The target is RNA polymerase subunit sigma-70 from Lysinibacillus: MHQDIPKIEHLYDCYHRDVYHFALYYTNSKQEAEDITQETFFKAMKQLDKLKDNDKVKTWLFSIARNTAVDIHRRQKIKRLITEKLSWQPVLKEVPKPLEIVEKNEQWQTVQEALMTLKSHDRIIIICRMLKDYTIQETAVILGISEVKVRVDFHRAMARLRKKVGRDD

The starting binder is a nanobody: QVQLVETGGGLVQAGGSLRLSCATSGFSFGASLMGWYRQAPGKERELVASIMKGFPPIYADSVKGRFTISRDNAKNTISLEMNSLKPDDTAVYYCNILRLNFDFEENWGQGTQVTVSS

Here is the predicted structure of the unmutated complex.
Amino acid sequence: MHQDIPKIEHLYDCYHRDVYHFALYYTNSKQEAEDITQETFFKAMKQLDKLKDNDKVKTWLFSIARNTAVDIHRRQKIKRLITEKLSWQPVLKEVPKPLEIVEKNEQWQTVQEALMTLKSHDRIIIICRMLKDYTIQETAVILGISEVKVRVDFHRAMARLRKKVGRDD
Amino acid sequence: QVQLVETGGGLVQAGGSLRLSCATSGFSFGASLMGWYRQAPGKERELVASIMKGFPPIYADSVKGRFTISRDNAKNTISLEMNSLKPDDTAVYYCNILRLNFDFEENWGQGTQVTVSS
Repeated sequence: MHQDIPKIEHLYDCYHRDVYHFALYYTNSKQEAEDITQETFFKAMKQLDKLKDNDKVKTWLFSIARNTAVDIHRRQKIKRLITEKLSWQPVLKEVPKPLEIVEKNEQWQTVQEALMTLKSHDRIIIICRMLKDYTIQETAVILGISEVKVRVDFHRAMARLRKKVGRDD
Repeated sequence: QVQLVETGGGLVQAGGSLRLSCATSGFSFGASLMGWYRQAPGKERELVASIMKGFPPIYADSVKGRFTISRDNAKNTISLEMNSLKPDDTAVYYCNILRLNFDFEENWGQGTQVTVSS
């Protein structure tokens, strides 16, 4: 059994688009999503030695991404990474491009606007379960809560989201 | 690979009905935006109807009340029921799926012709 911890560049190549999309859904801001992505991989680089199980890389990385998204969005704009770089920094060599069709899709824009009206916890759990299609177990690890709480909280969060969108049964 | 195949097009008299179907394979419906677009000669492709799991469909104003989009997860199909057809509905109709979970991957069918005669 091999427990090789991948280099940060490999993690970036594998996951940067996924982190960007998570951050874009959370913030509805291309600029904040870019900032969150860069900061997430910077933090991941510093903490890589703490990762003991390569099979948990995804949930570990998204725990960092979730915390980073909450911090940066609350503070709105933080650019200190640019001024503090001394050795190596993650660079978005290919800035993920949001699809023009997604941005023009009226149904999605209605859902995205409603998502921004929800509290942080509800927004994150919907992103994990509905948009990223993470399992209940993965979501529980990312959020630091029990699987039972994931089920309950997701159900309530979706009910709130549907109410804001004006869902017809 | 994701594949989309439209069926159900054809020639119909004004006031008639057609039901378009889009068979899908190679993906899960999960977090996807699914829809029907149409393109008449000399015009840009336009959204006709869009559906996302758990939310009301959206329709172009020109088709509201006449068209109904639905999805059948068990059959992996997306359908467009078209009633009270008008000559202005004449176009090539395309099925579209936009995957939201990773990469915003977009997939189109080849299209099916709908012709509404007066």

The site combines several target helices with the loop around Val102. The nanobody's CDR3 lies along target His21, Tyr25 and that loop. CDR1 and CDR2 meet target Gln107 and Trp108, and CDR2 extends to a hydrophobic patch around target Met130 and Met158.

Every structure and binding effect here comes from computation, not experiment. Numbering is sequential along each chain, not an antibody scheme. Each design makes changes to the parent, the best binder so far.

## Design 1: L100R

Binder Leu100 rests against target Val102 and Trp108, and its backbone hydrogen-bonds to target Tyr25. L100R is predicted to impair binding severely. No reliable pose emerges, probably because a charged side chain suits these hydrophobic neighbours poorly.

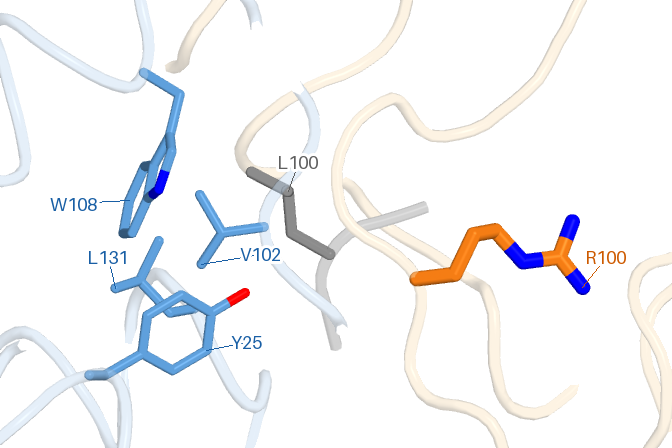
L100R beside target Tyr25, Val102 and Trp108, with the old side chain gray, the new one orange and target residues blue. Throughout, dashed lines are the polar contacts of just the one model drawn; a bond that most other predictions lack is treated as absent in the text.

## Design 2: F102K, F104R

Binder Phe102 touches target Arg17 and Asp18, while Phe104 meets target His21, Tyr25, Leu99 and Val102. This design scores far below the parent and cannot be placed with confidence. Trading aromatic rings for positive charges may sacrifice hydrophobic contact, though either change could be responsible.

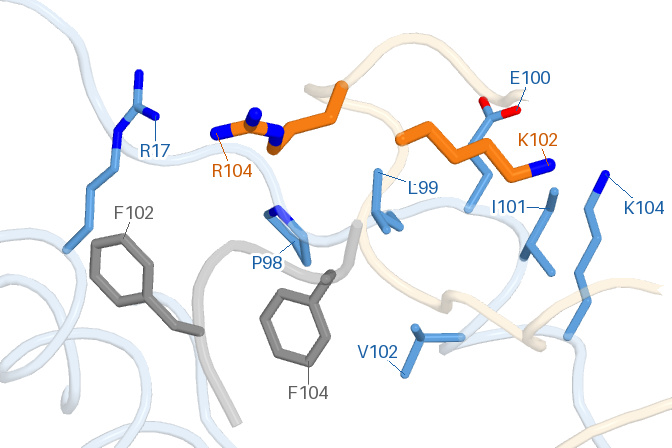
F102K and F104R laid onto the parent's pose, near target Arg17, Leu99 and Val102.

## Design 3: G54Y, E106Q

In CDR2, Gly54 makes a backbone hydrogen bond to target Arg162; in CDR3, Glu106 touches target Ile101. Computed binding goes up, and this design becomes the parent.

Tyr54 keeps the bond and lays its ring against target Met130, Phe154 and Met158. Gln106 contacts target Leu99 and Ile101. Covering more hydrophobic surface and shedding a charge near nonpolar residues are both plausible gains, and the design does not separate them.

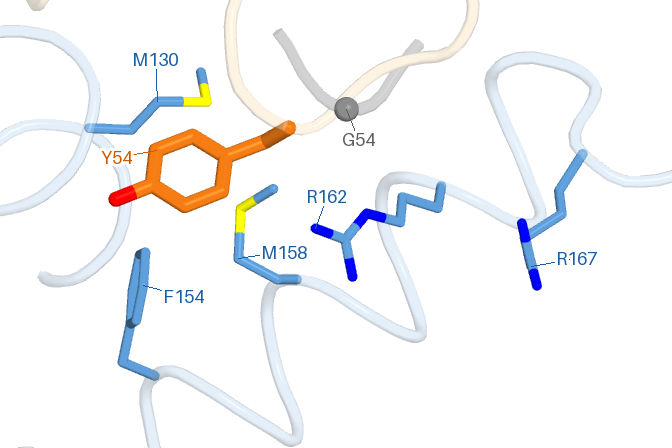
G54Y with target Met130, Phe154, Met158 and Arg162.

## Design 4: L33R, S50D

Binder Leu33 lies against target Asn105 and Gln107, and Ser50 hydrogen-bonds to that same glutamine. The pair is expected to hurt badly. The pose becomes uncertain, perhaps because both charges would be partly buried here.

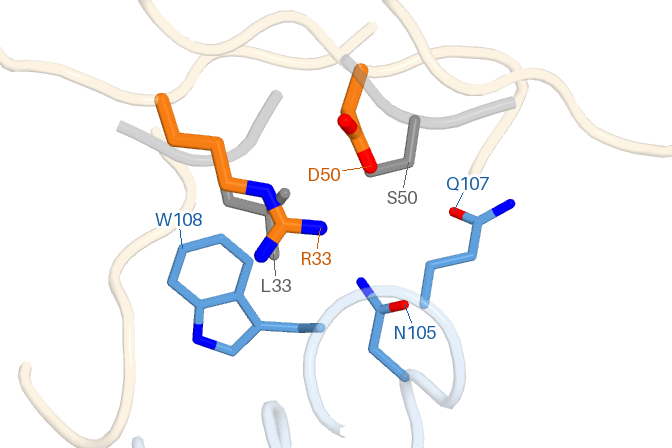
L33R and S50D near target Asn105, Gln107 and Trp108.

## Design 5: Y54I, F104Q

Binder Tyr54 covers target Met130, Phe154 and Met158, and Phe104 now sits against target His21, Leu24 and Tyr25. Computed binding drops sharply, with no dependable pose. Branched isoleucine may fit poorly where a flat ring lay, or glutamine may be too polar for position 104.

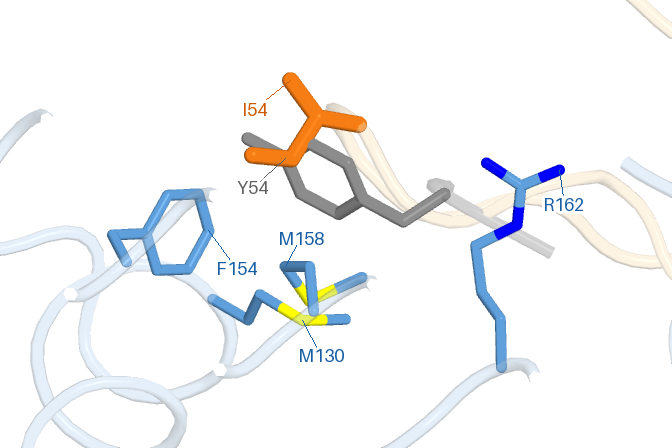
Y54I among target Met130, Phe154, Met158 and Arg162.

## Design 6: N101W

Binder Asn101 only grazes target Asp18, Tyr25 and the stretch from Leu131 to Asp133. N101W scores level with the parent and is not kept.

The tryptophan hydrogen-bonds to target Asp18 and nestles among His21, Phe22, Tyr25, Ile127, Leu131 and Lys132. Meanwhile, binder Asp103 loses its links to target Arg17 and His21. Gains and losses may cancel; a larger footprint alone is no guarantee of improvement.

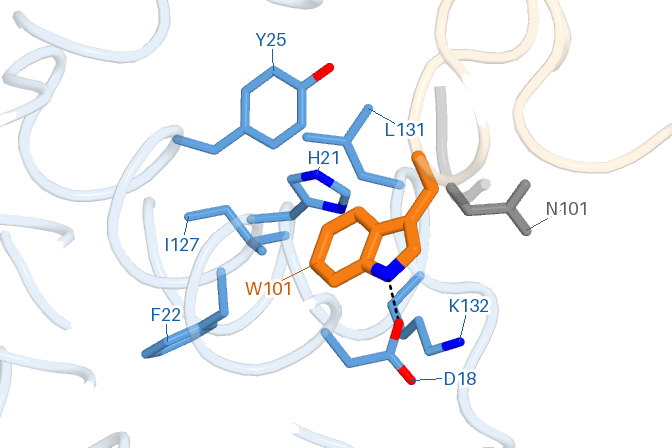
N101W with target Asp18, His21, Phe22, Tyr25 and Leu131.

## Design 7: L33T, M52L, F104Y

Binder Leu33 contacts target Asn105 and Gln107, Met52 contacts target Trp108 and Val111, and Phe104 contacts target His21, Leu24 and Tyr25. The design underperforms in silico by a wide margin.

The nanobody shifts. Leu52 still reaches target Trp108, but Thr33 and Tyr104 hold no lasting contact, and binder Ser50 loses its bond to target Gln107. Adding hydroxyl groups at formerly nonpolar positions may be the cause.

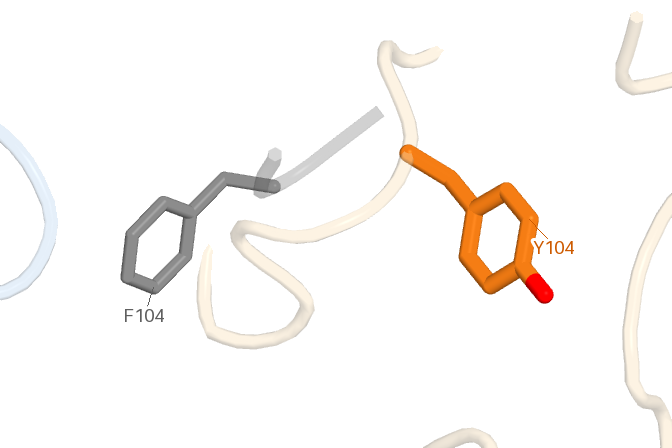
F104Y with the parent laid onto the new pose and no target residue close enough to draw.

## Design 8: S50G, F55G, F104L

Binder Ser50 bonds to target Gln107, and Phe104 lies by target His21, Leu24 and Tyr25. Phe55 fills the patch formed by target Val111, Met130, Met158, Leu161, Arg162 and Val165. A steep loss of binding is predicted, and no pose is trustworthy. Emptying that patch is a likely cause, although no change is tested alone.

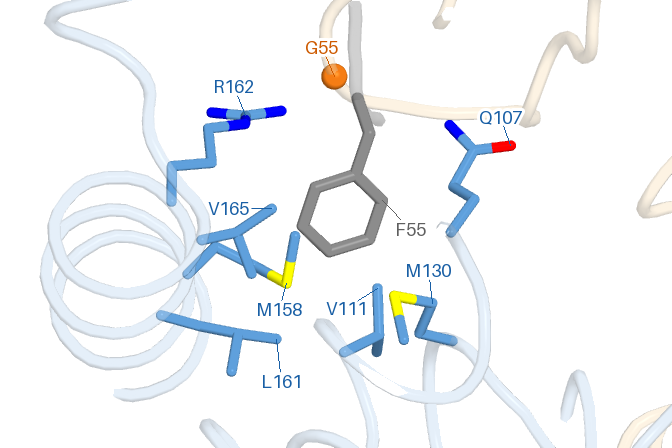
F55G laid onto the parent's pose, facing target Val111, Met130, Met158 and Leu161.

## Design 9: D103G

Binder Asp103 forms a salt bridge with target Arg17 and a hydrogen bond with target His21. D103G is predicted to improve binding and is carried forward.

Gly103 merely brushes target His21, but binder Asn101 gains a backbone-to-backbone hydrogen bond with target Leu131 and contact with Lys132. Glycine's flexibility may let CDR3 settle more closely, outweighing the lost salt bridge.

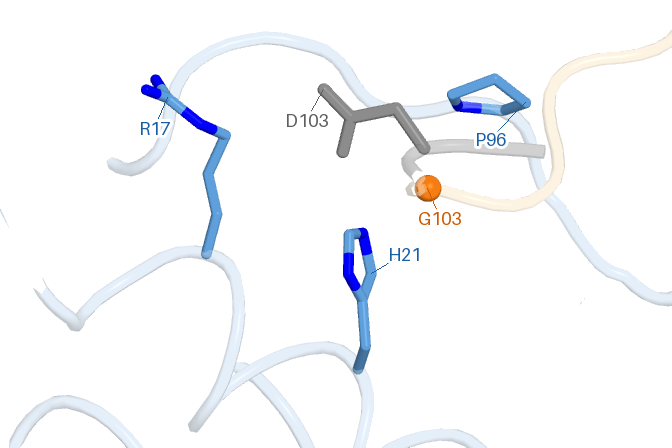
D103G near target Arg17 and His21.

## Design 10: I51P, L98Y

The backbone of binder Ile51 hydrogen-bonds to target Gln107, and Leu98 touches target Ile101. The result scores far below the parent, without a credible pose. Proline lacks a backbone NH and could distort CDR2, while tyrosine may crowd the target's loop.

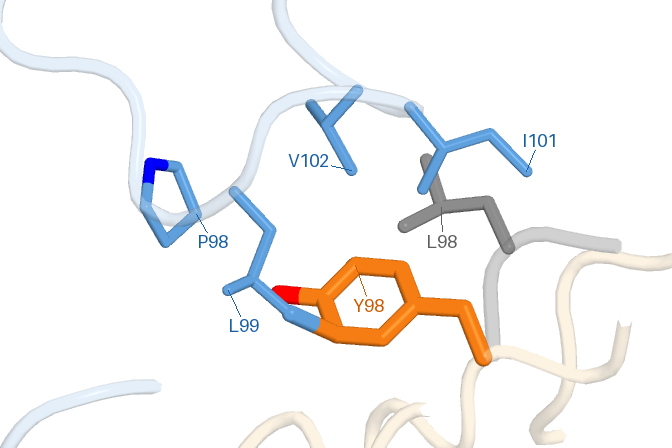
L98Y beside target Leu99, Ile101 and Val102.

## Design 11: L33I, F102V, F104L

Binder Leu33 meets target Asn105, Gln107 and Trp108, and Phe102 by now has no persistent partner. Phe104 touches target His21, Leu24, Tyr25 and Pro98. This combination outperforms the parent in silico and replaces it.

Ile33 retains target Gln107 and Trp108, and Val102 skims target His21. Leu104 fits against target Tyr25, Leu99 and Trp108, and binder Leu98 also reaches that tryptophan. Smaller aliphatic side chains may cluster better around it. F104L was also in design 8, which suggests that the other changes drove that loss.

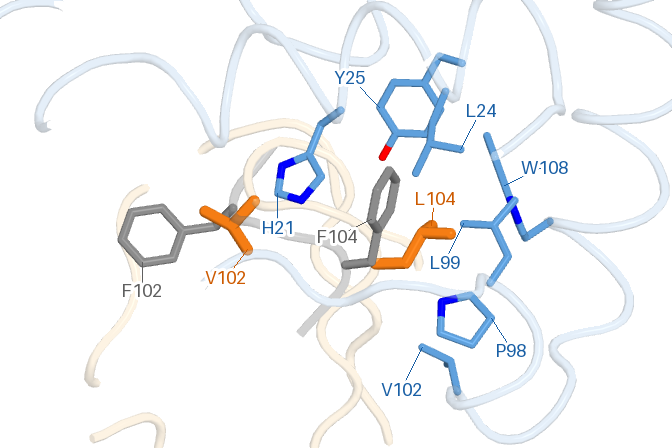
F104L and F102V with target His21, Tyr25, Leu99 and Trp108.

## Design 12: G30Y

Gly30, in CDR1, makes only glancing contact with target Asp133. Computed binding is essentially unchanged, so the parent stays. Tyrosine does no more than graze the same residue, suggesting that this position lies at the rim of the site.

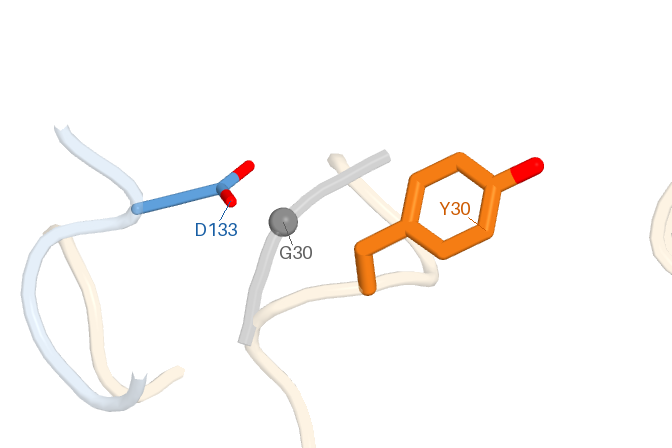
G30Y near target Asp133.

## Design 13: L104F

Binder Leu104 sits against target Tyr25, Leu99 and Trp108. Restoring phenylalanine is expected to hurt, and leucine is retained.

The ring keeps those partners and adds target Val102, but binder Leu98 loses touch with target Trp108. The larger side chain may crowd its neighbour. This single reversal supports crediting F104L with at least part of the gain in design 11.

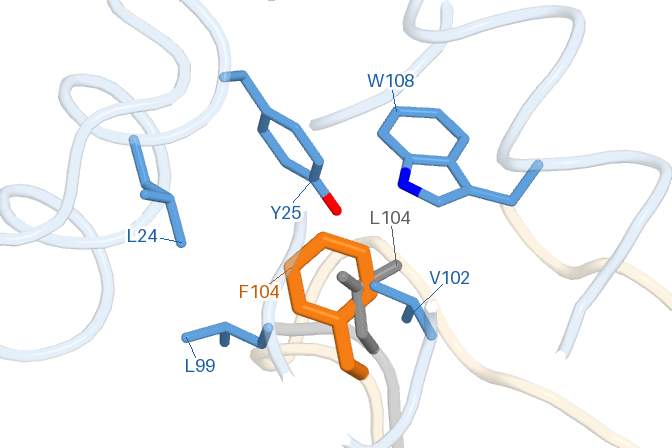
L104F among target Tyr25, Leu99, Val102 and Trp108.

## Design 14: A31G, F55L

Binder Ala31 touches target Leu131, and Phe55 spans the patch from target Val111 and Met130 to Met158, Leu161, Arg162 and Val165. The design scores above the parent and takes its place.

Gly31 makes only light contact, and Leu55 keeps just target Met130 and Met158. Elsewhere, binder Leu47, Ser50 and Leu100 gain contact with target Glu106, Gln107 and Tyr25, respectively. The local contacts do not explain the gain; less bulk at either position may let the whole nanobody seat better.

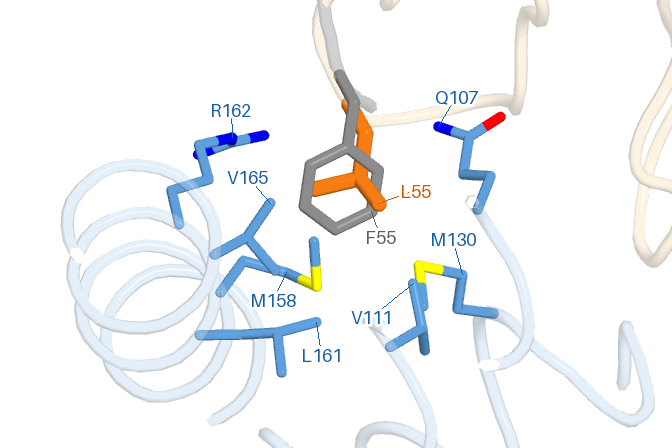
F55L with target Val111, Met130, Met158 and Leu161.

## Design 15: L55Q, L100H, G103T

Binder Leu55 lies on target Met130 and Met158, and Leu100 on target Tyr25 and Trp108. The backbones of Leu100 and Gly103 both hydrogen-bond to that tyrosine. Computed binding falls a long way, leaving the pose unresolved. Polar replacements for the leucines probably suit these surfaces poorly, and threonine may restrict the loop.

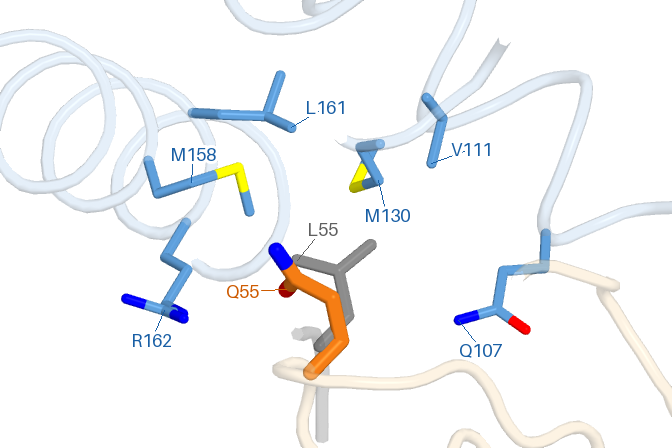
L55Q laid onto the parent's pose, near target Met130 and Met158.

## Design 16: I33P, I51R, N101G

Binder Ile33 contacts target Gln107 and Trp108, while Ile51 just reaches Gln107. Asn101 bonds through its backbone to target Leu131 and Lys132. Together the changes are predicted to impair binding greatly.

The pose moves. Pro33 keeps target Trp108 and the Arg51 backbone bonds to target Gln107, but Gly101 loses its bonds and only skims target Tyr20. Altered backbone preferences in CDR1 and CDR3 may be to blame.

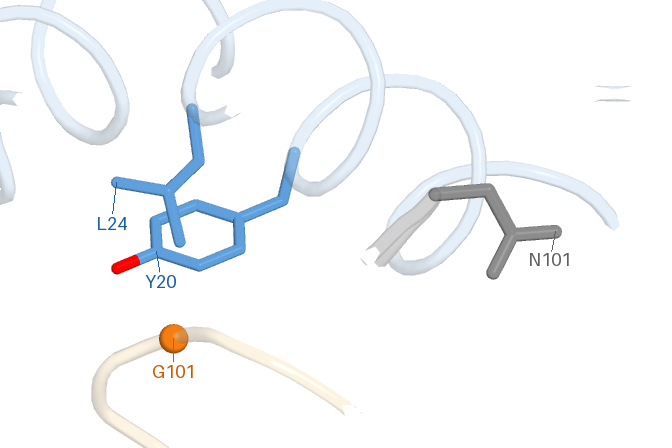
N101G with the parent laid onto the new pose, near target Tyr20 and Leu24.

## Design 17: M34L

Binder Met34 has no consistent contact with the target. M34L performs about like the parent in silico and is not adopted. Leucine makes no regular contact either, as expected if this side chain points into the nanobody's core.

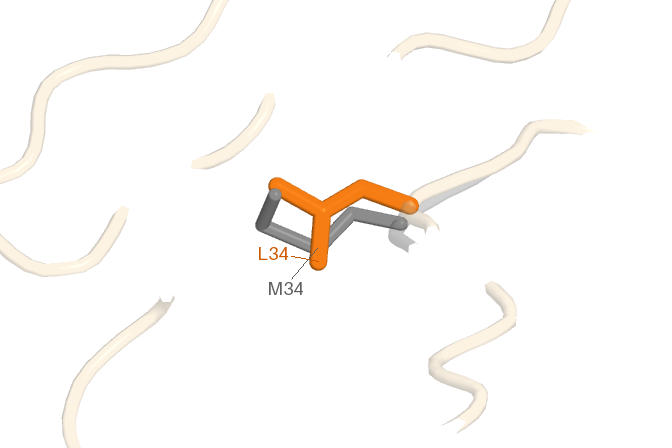
M34L, with no target residue close enough to draw.

## Design 18: Y54D, L98G

Binder Tyr54 rests on target Met130 and Phe154 and bonds through its backbone to Arg162. Leu98 contacts target Val102, Asn105 and Trp108. This pair is expected to hurt severely, and no convincing pose results. Aspartate brings charge to a hydrophobic patch and glycine leaves a gap, so either could account for the loss.

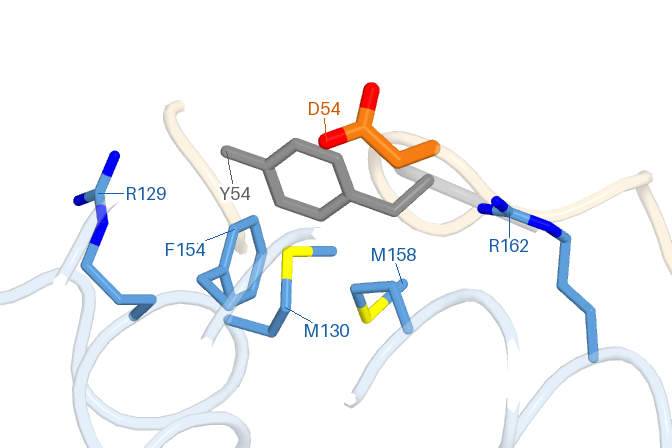
Y54D near target Met130, Phe154 and Arg162.

## What the target asks of a binder

Design 14 is the best overall, scoring far above the start with a confidently predicted interface. It carries A31G, L33I, G54Y, F55L, F102V, D103G, F104L and E106Q.

Its sequence is: QVQLVETGGGLVQAGGSLRLSCATSGFSFGGSIMGWYRQAPGKERELVASIMKYLPPIYADSVKGRFTISRDNAKNTISLEMNSLKPDDTAVYYCNILRLNVGLEQNWGQGTQVTVSS

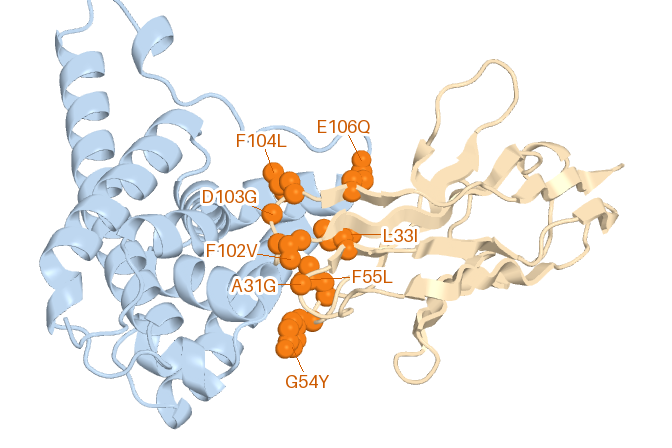
The final complex, with the target pale blue, the binder pale orange and side chains that differ from the start as orange spheres.

The predictions favor covering two largely hydrophobic surfaces. Around target Tyr25, Val102 and Trp108, they favor medium aliphatic side chains: binder Ile33, Leu98, Leu100 and Leu104, with leucine preferred to phenylalanine at 104. At target Met130, Phe154 and Met158, they favor an aromatic Tyr54 beside an aliphatic Leu55, although each arrived with another change.

The modelled hydrogen bonds come mostly from the binder's backbone: positions 100 and 103 to target Tyr25, 101 to target Leu131 and Lys132, and 54 to target Arg162. Glycine is favored over aspartate at 103, and the small polar Ser50 suits target Gln107.

The predictions argue against charged or polar replacements on the hydrophobic surfaces, most directly at binder position 100. Prolines at 33 or 51 and glycines at 55 or 98 also look risky, though they appear only in combinations. Extra bulk at 30 or 101 brings no computed benefit.